Interviewer: The target is a chitin-binding type-2 domain-containing protein from the Pacific oyster, Crassostrea gigas, possibly just one domain of it.

Its sequence is: MIARASCLGSLETVGIVNDCPVSEEEWRKAAVMKNCSAYASQCDKPDRFVYHCVINTFLNETLEVCAYGKTIHLGHCTEYSQSGNRIQESFRTNCSRFTQNPCPIGYHSTEAYKYPGCYDLTKQKKTQATTGTTQPSHKASTTVSNKNMSSHLERYIFTGLWYK

The starting minibinder, 71 residues long, is: QLSPELKEFIEFVQKYGDEEIYKKIFKAKDEYIEENDLEDDETISPEFLQKHYERAKPEYEKYKAKVLANQ

Where does it sit?

Designer: Across the target's strand residues T71, H73, E89 and H108 and loop residues L74, H76 and F91. The binder's second helix supplies much of the contact, helped by the other helices and the loop leading into the third. These structures, and every rise or fall in binding, are computed, with no measurement to confirm them.

Interviewer: What happens to binding with the mutation E47Q, in the binder's third helix?

Designer: It likely stays put. Neither glutamate nor glutamine keeps steady contact with the target, so the charge seems unimportant here. We keep the starting design.

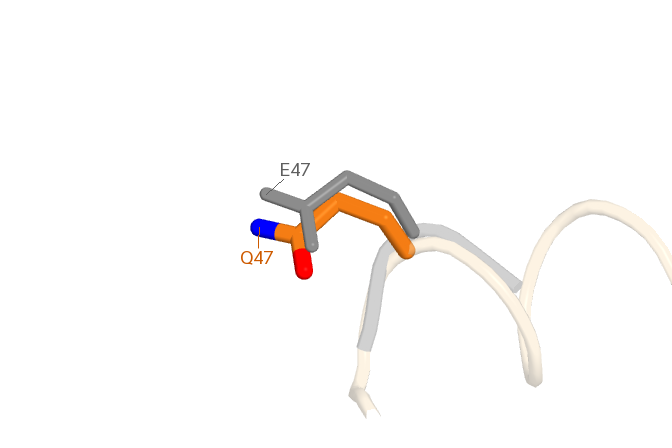
E47Q, with no target residue close enough to draw; close-ups show old side chains in gray, new ones in orange and target residues in blue. Dashes in these pictures mark polar contacts in a single prediction; the text goes by what most predictions agree on, which may be fewer bonds.

Interviewer: Does E47D favour binding or disfavour it?

Designer: Neither, the prediction suggests. The shorter acid has no lasting partner either. Binder F26 gains contact with target F91, without evident benefit, so E47 stays.

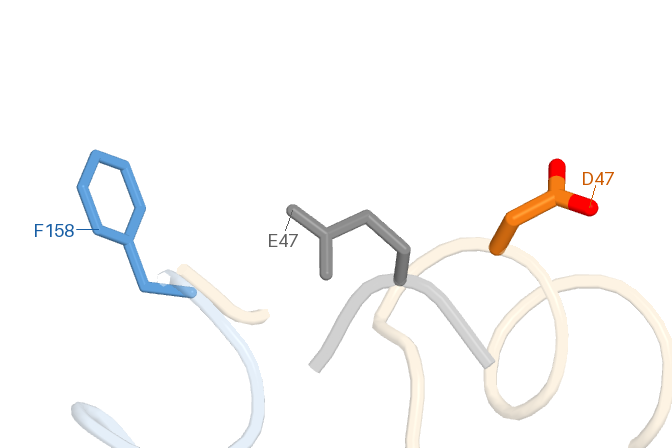
E47D with target F158.

Interviewer: How's binding affected by F26M, in the second helix?

Designer: Negatively, by prediction. The phenylalanine rests against target L74, H76 and E89, while the methionine candidate can't be placed reliably. A flat, rigid ring probably fills that surface better than a flexible chain. F26 stays.

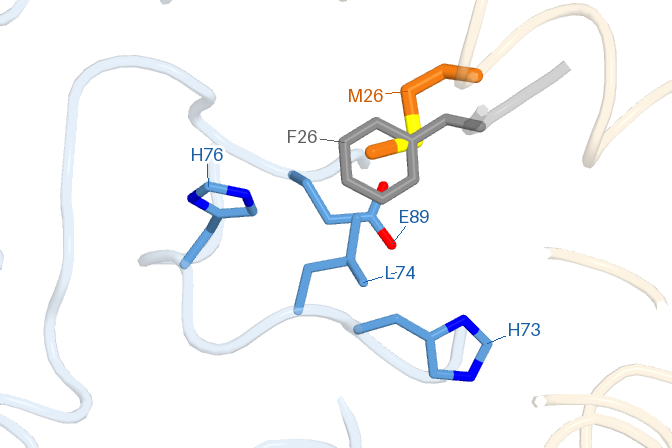
F26M with target H73, L74, H76 and E89.

Interviewer: What happens with K29S, a turn further along?

Designer: Binding likely drops sharply. The lysine forms a salt bridge with target E89 and hydrogen bonds to H73 and the backbone of T71, though it lies near the target's positive K70. Serine has neither the reach nor the charge, which may be why no dependable binding arrangement emerges. We keep lysine.

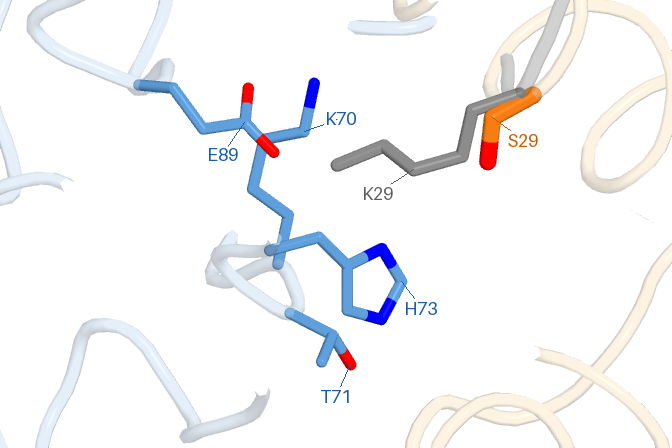
K29S laid onto the earlier design's pose, with target K70, T71, H73 and E89.

Interviewer: Does I44G, in the loop before the third helix, help or hurt?

Designer: It helps predicted binding, giving a new best design so far. Isoleucine leans on target T71, whereas glycine makes a backbone hydrogen bond to target W162. The binder shifts: its I10 meets target L74, its F26 reaches F91, and its K29 is no longer close to K70. A more flexible loop may let it settle better.

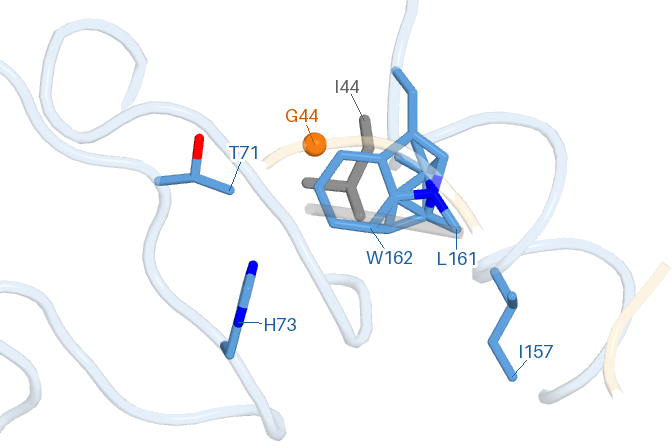
I44G with target T71, H73, I157, L161 and W162.

Interviewer: How's binding affected by adding Y22F, in the second helix?

Designer: Positively, in the model, and we carry it forward. Both rings lie against target H76 and F91, and the binder shifts again. Tyrosine's starting hydrogen bond to H76 is already absent in the I44G design, so shedding the hydroxyl may spare the cost of burying an unpartnered polar group.

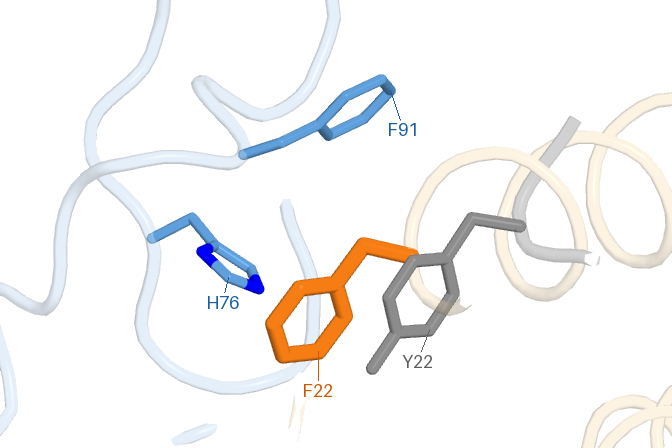
Y22F with target H76 and F91.

Interviewer: And what happens with F22S?

Designer: Binding likely goes down. Serine still touches target F91 but loses H76. Elsewhere binder E11 loses target L153, while binder Q14 and E34 gain target L74 and R4. I infer that spanning H76 and F91 takes a larger side chain. F22 stays.

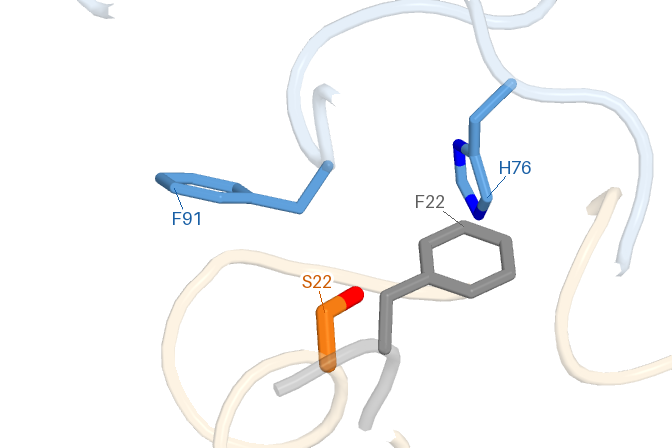
F22S with target H76 and F91.

Interviewer: Does E11M/K23I/E34I, across the first two helices, favour binding?

Designer: It's predicted to disfavour it, so we drop the set. Position 11 still meets target L153, 23 still meets F91, and 34 only grazes I2 and A5. Swapping charges for hydrophobic side chains finds no new partners, but the contacts don't explain the decline or single out a mutation.

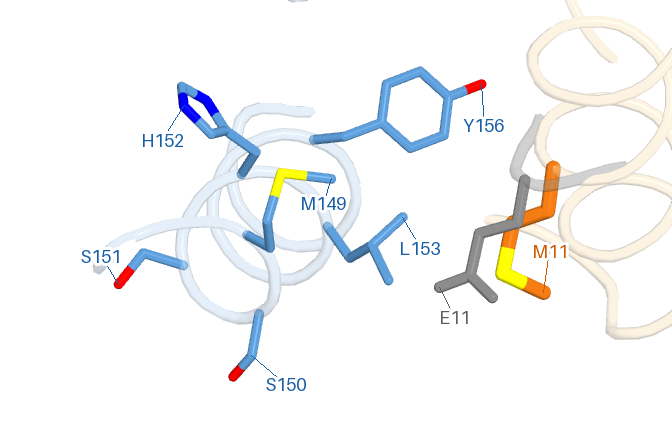
E11M with target M149, S150, L153 and Y156.

Interviewer: How's binding affected by L2M/E19V/K29R?

Designer: Positively, as computed, making this the best design so far. Near the binder's N-terminus, methionine brushes target I105, where leucine has no steady partner. In the second helix, valine retains glutamate's contact with target F91 and adds R92. Arginine keeps the E89 salt bridge and hydrogen bonds to H73 instead of the T71 backbone, though it sits near K70. Binder E11 loses target L153. The mutations arrive together, so none can claim the gain.

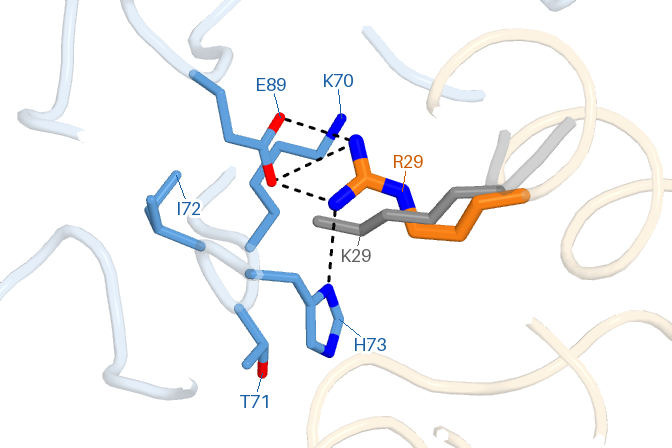
K29R with target K70, T71, H73 and E89.

Interviewer: What happens with D40N, in the loop after the second helix?

Designer: Binding likely falls. Both side chains touch and hydrogen bond to target H108, and binder M2 and R29 even gain contacts, so lost contacts aren't the explanation. The negative charge may matter with target K70 nearby. We keep D40.

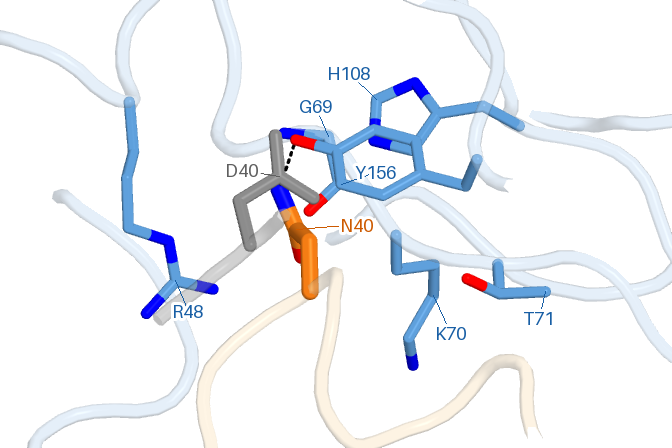
D40N with target R48, K70, T71 and H108.

Interviewer: Does R29A favour binding or disfavour it?

Designer: It strongly disfavours predicted binding. Alanine can't make arginine's salt bridge to target E89 or its hydrogen bond to H73, and the binder's placement becomes uncertain. As with serine, the missing length and charge are the likely cause. R29 stays.

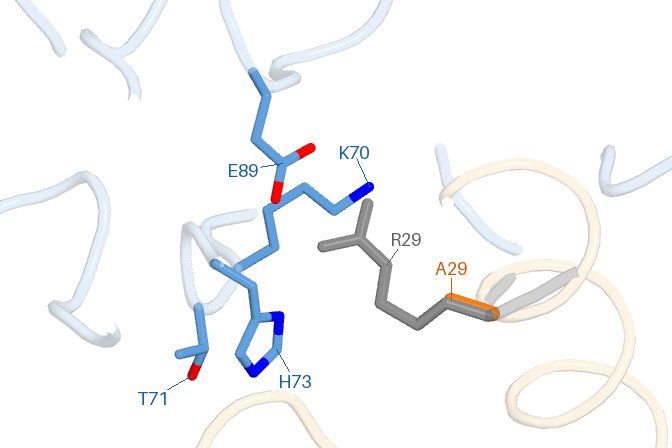
R29A laid onto the earlier design's pose, with target K70, T71, H73 and E89.

Interviewer: How's binding affected by H52W, in the third helix?

Designer: It's predicted to improve, and this becomes the best design so far. Histidine only skims target H73 and L74, while the larger tryptophan settles against them, plausibly filling spare room. Binder D40 also gains target K70 and T71, including a hydrogen bond to T71. That comes despite binder F48 and L49 leaving target H73, and binder I10 leaving I105.

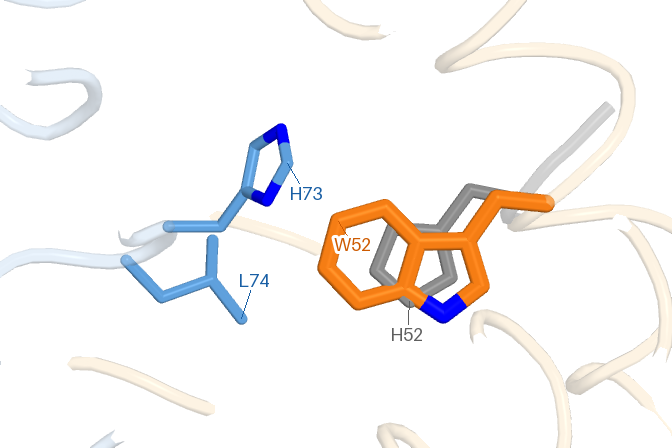
H52W, with the old binder laid onto the new pose, beside target H73 and L74.

Interviewer: What happens with E34P/S45Y/P46D?

Designer: Binding likely weakens, and we discard the set. In the loop, tyrosine gains what serine lacks, contact with target H73, I105 and G106, including hydrogen bonds. But position 34 loses target M1, position 46 at the start of the third helix loses I157, and the binder sits differently. Proline could also disturb the second helix, though the effects can't be separated.

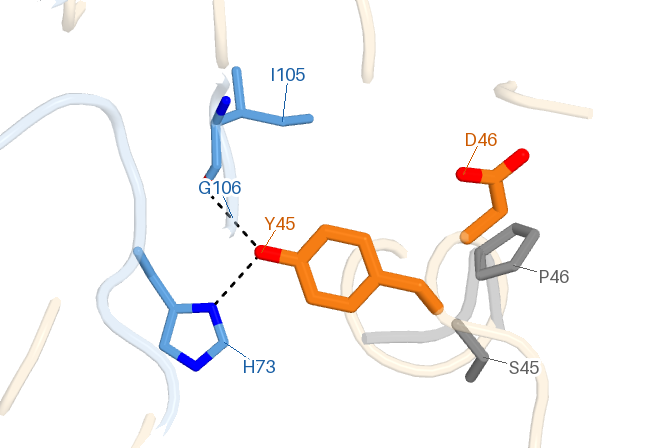
S45Y and P46D, with the old binder laid onto the new pose, beside target H73, I105 and G106.

Interviewer: Does G17N, between the first two helices, help or hurt?

Designer: It hurts, according to the prediction. Glycine has no steady target contact, and asparagine merely skirts the target's F91 to N94 loop. Binder Q14 gains contact with target L74, but binder E11 loses its hydrogen bond to S150. Perhaps this turn needs glycine's backbone freedom. G17 stays.

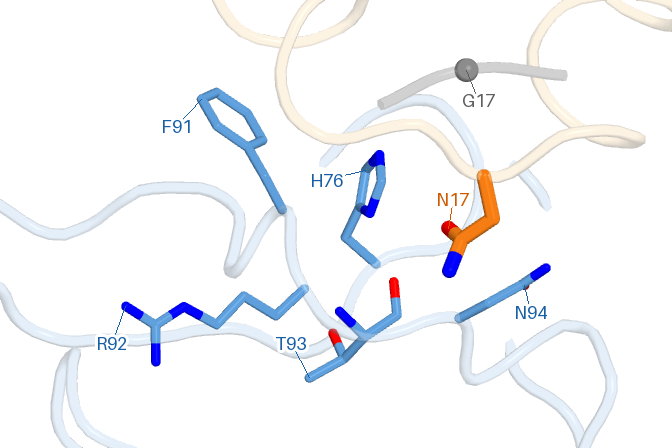
G17N with target H76, F91, R92, T93 and N94.

Interviewer: How's binding affected by I25D, in the second helix?

Designer: Very negatively, in the model. Isoleucine only just reaches target L74, and aspartate has no steady contact. Binder I10 regains target I105, but hydrogen bonds from binder E11 to target S150 and from Q14 to the L74 backbone disappear. I suspect isoleucine supports the binder's own core, where a charge would be costly. We keep it.

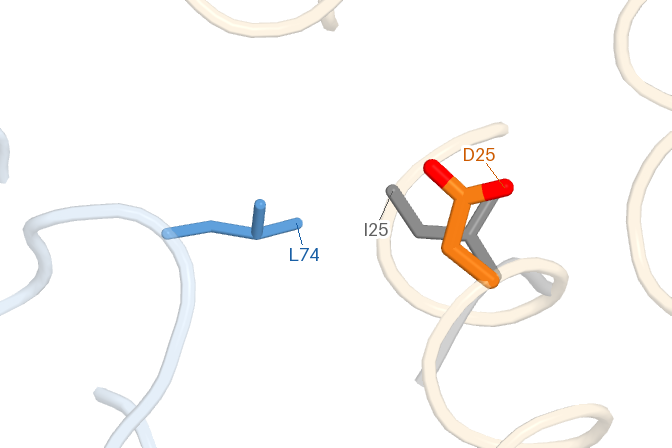
I25D with target L74.

Interviewer: What happens with D18N, just before the second helix?

Designer: Binding likely holds level. Neither side chain engages the target steadily, so this charge looks dispensable. The best design so far is unchanged.

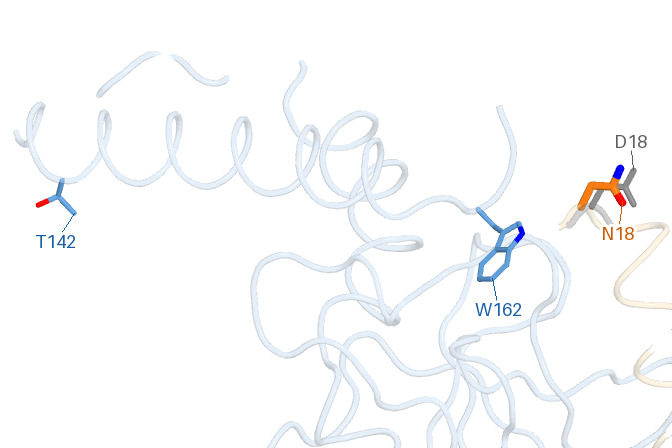
D18N with target T142 and W162.

Interviewer: Does K23R, in the second helix, favour binding or disfavour it?

Designer: Neither, it seems from the prediction. Lysine lies along target F91 and arginine touches it more lightly. Either long, positive side chain appears acceptable, and K23 stays.

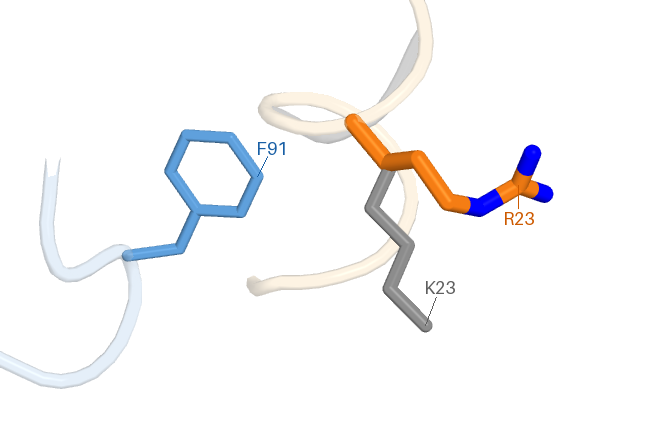
K23R with target F91.

Interviewer: How's binding affected by the reversal R29K?

Designer: Hardly at all, as modelled. Lysine keeps the salt bridge to target E89 and the hydrogen bond to H73, still near K70. Binder M2 loses target I157 and binder E11 its bond to S150, at little apparent cost. We retain arginine, but this hints that the earlier triple mutation's gain came from positions 2 or 19.

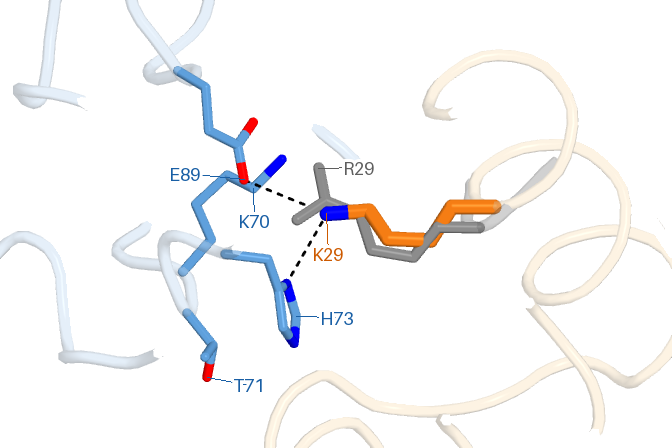
R29K with target K70, T71, H73 and E89.

Interviewer: What happens with D18Q?

Designer: Binding likely stays put again. Glutamine is longer but still finds no lasting partner on the target, so D18 remains.

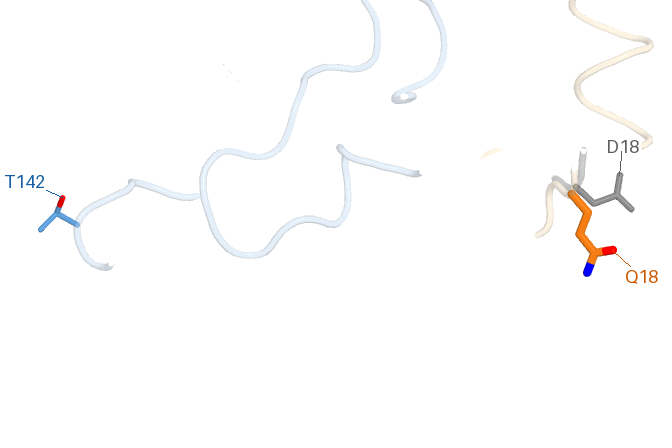
D18Q with target T142.

Interviewer: Which design comes out best overall?

Designer: The one carrying L2M/E19V/Y22F/K29R/I44G/H52W. It's predicted to bind far better than the start, with a confidently modelled interface.

Its sequence is: QMSPELKEFIEFVQKYGDVEIFKKIFKARDEYIEENDLEDDETGSPEFLQKWYERAKPEYEKYKAKVLANQ

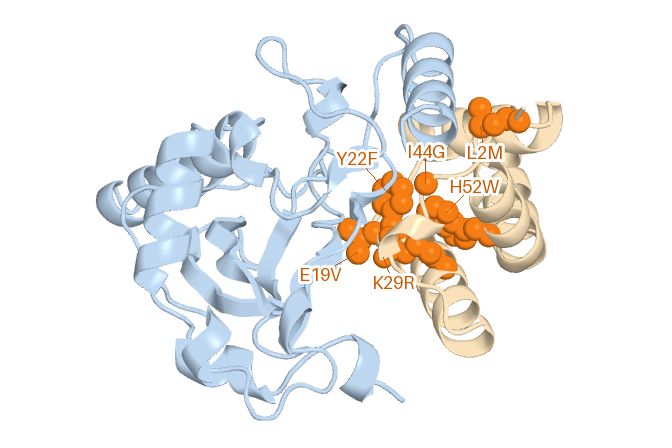
The whole final complex, with the target pale blue, the binder pale orange and side chains that differ from the start as orange spheres.

Interviewer: So what does this target want from a binder?

Designer: The predictions favour a long, positive side chain at binder position 29, lysine or arginine, reaching target E89 and H73. Around it they favour aromatic rings: phenylalanine at 22 and 26 over the target's L74, H76 and F91 surface, and tryptophan at 52 against H73 and L74. In the binder's loop, they prefer aspartate at 40, beside target K70, T71 and H108, and glycine at 44. M2 and V19 add contacts at the edges, though their separate worth is unknown.

They argue against short, neutral residues at 29, serine at 22, methionine at 26 and asparagine at 40. Positions with little target contact aren't automatically free to change: 18 and 47 tolerate the polar swaps tried, but asparagine at 17 lowers predicted binding, and aspartate at 25 lowers it sharply.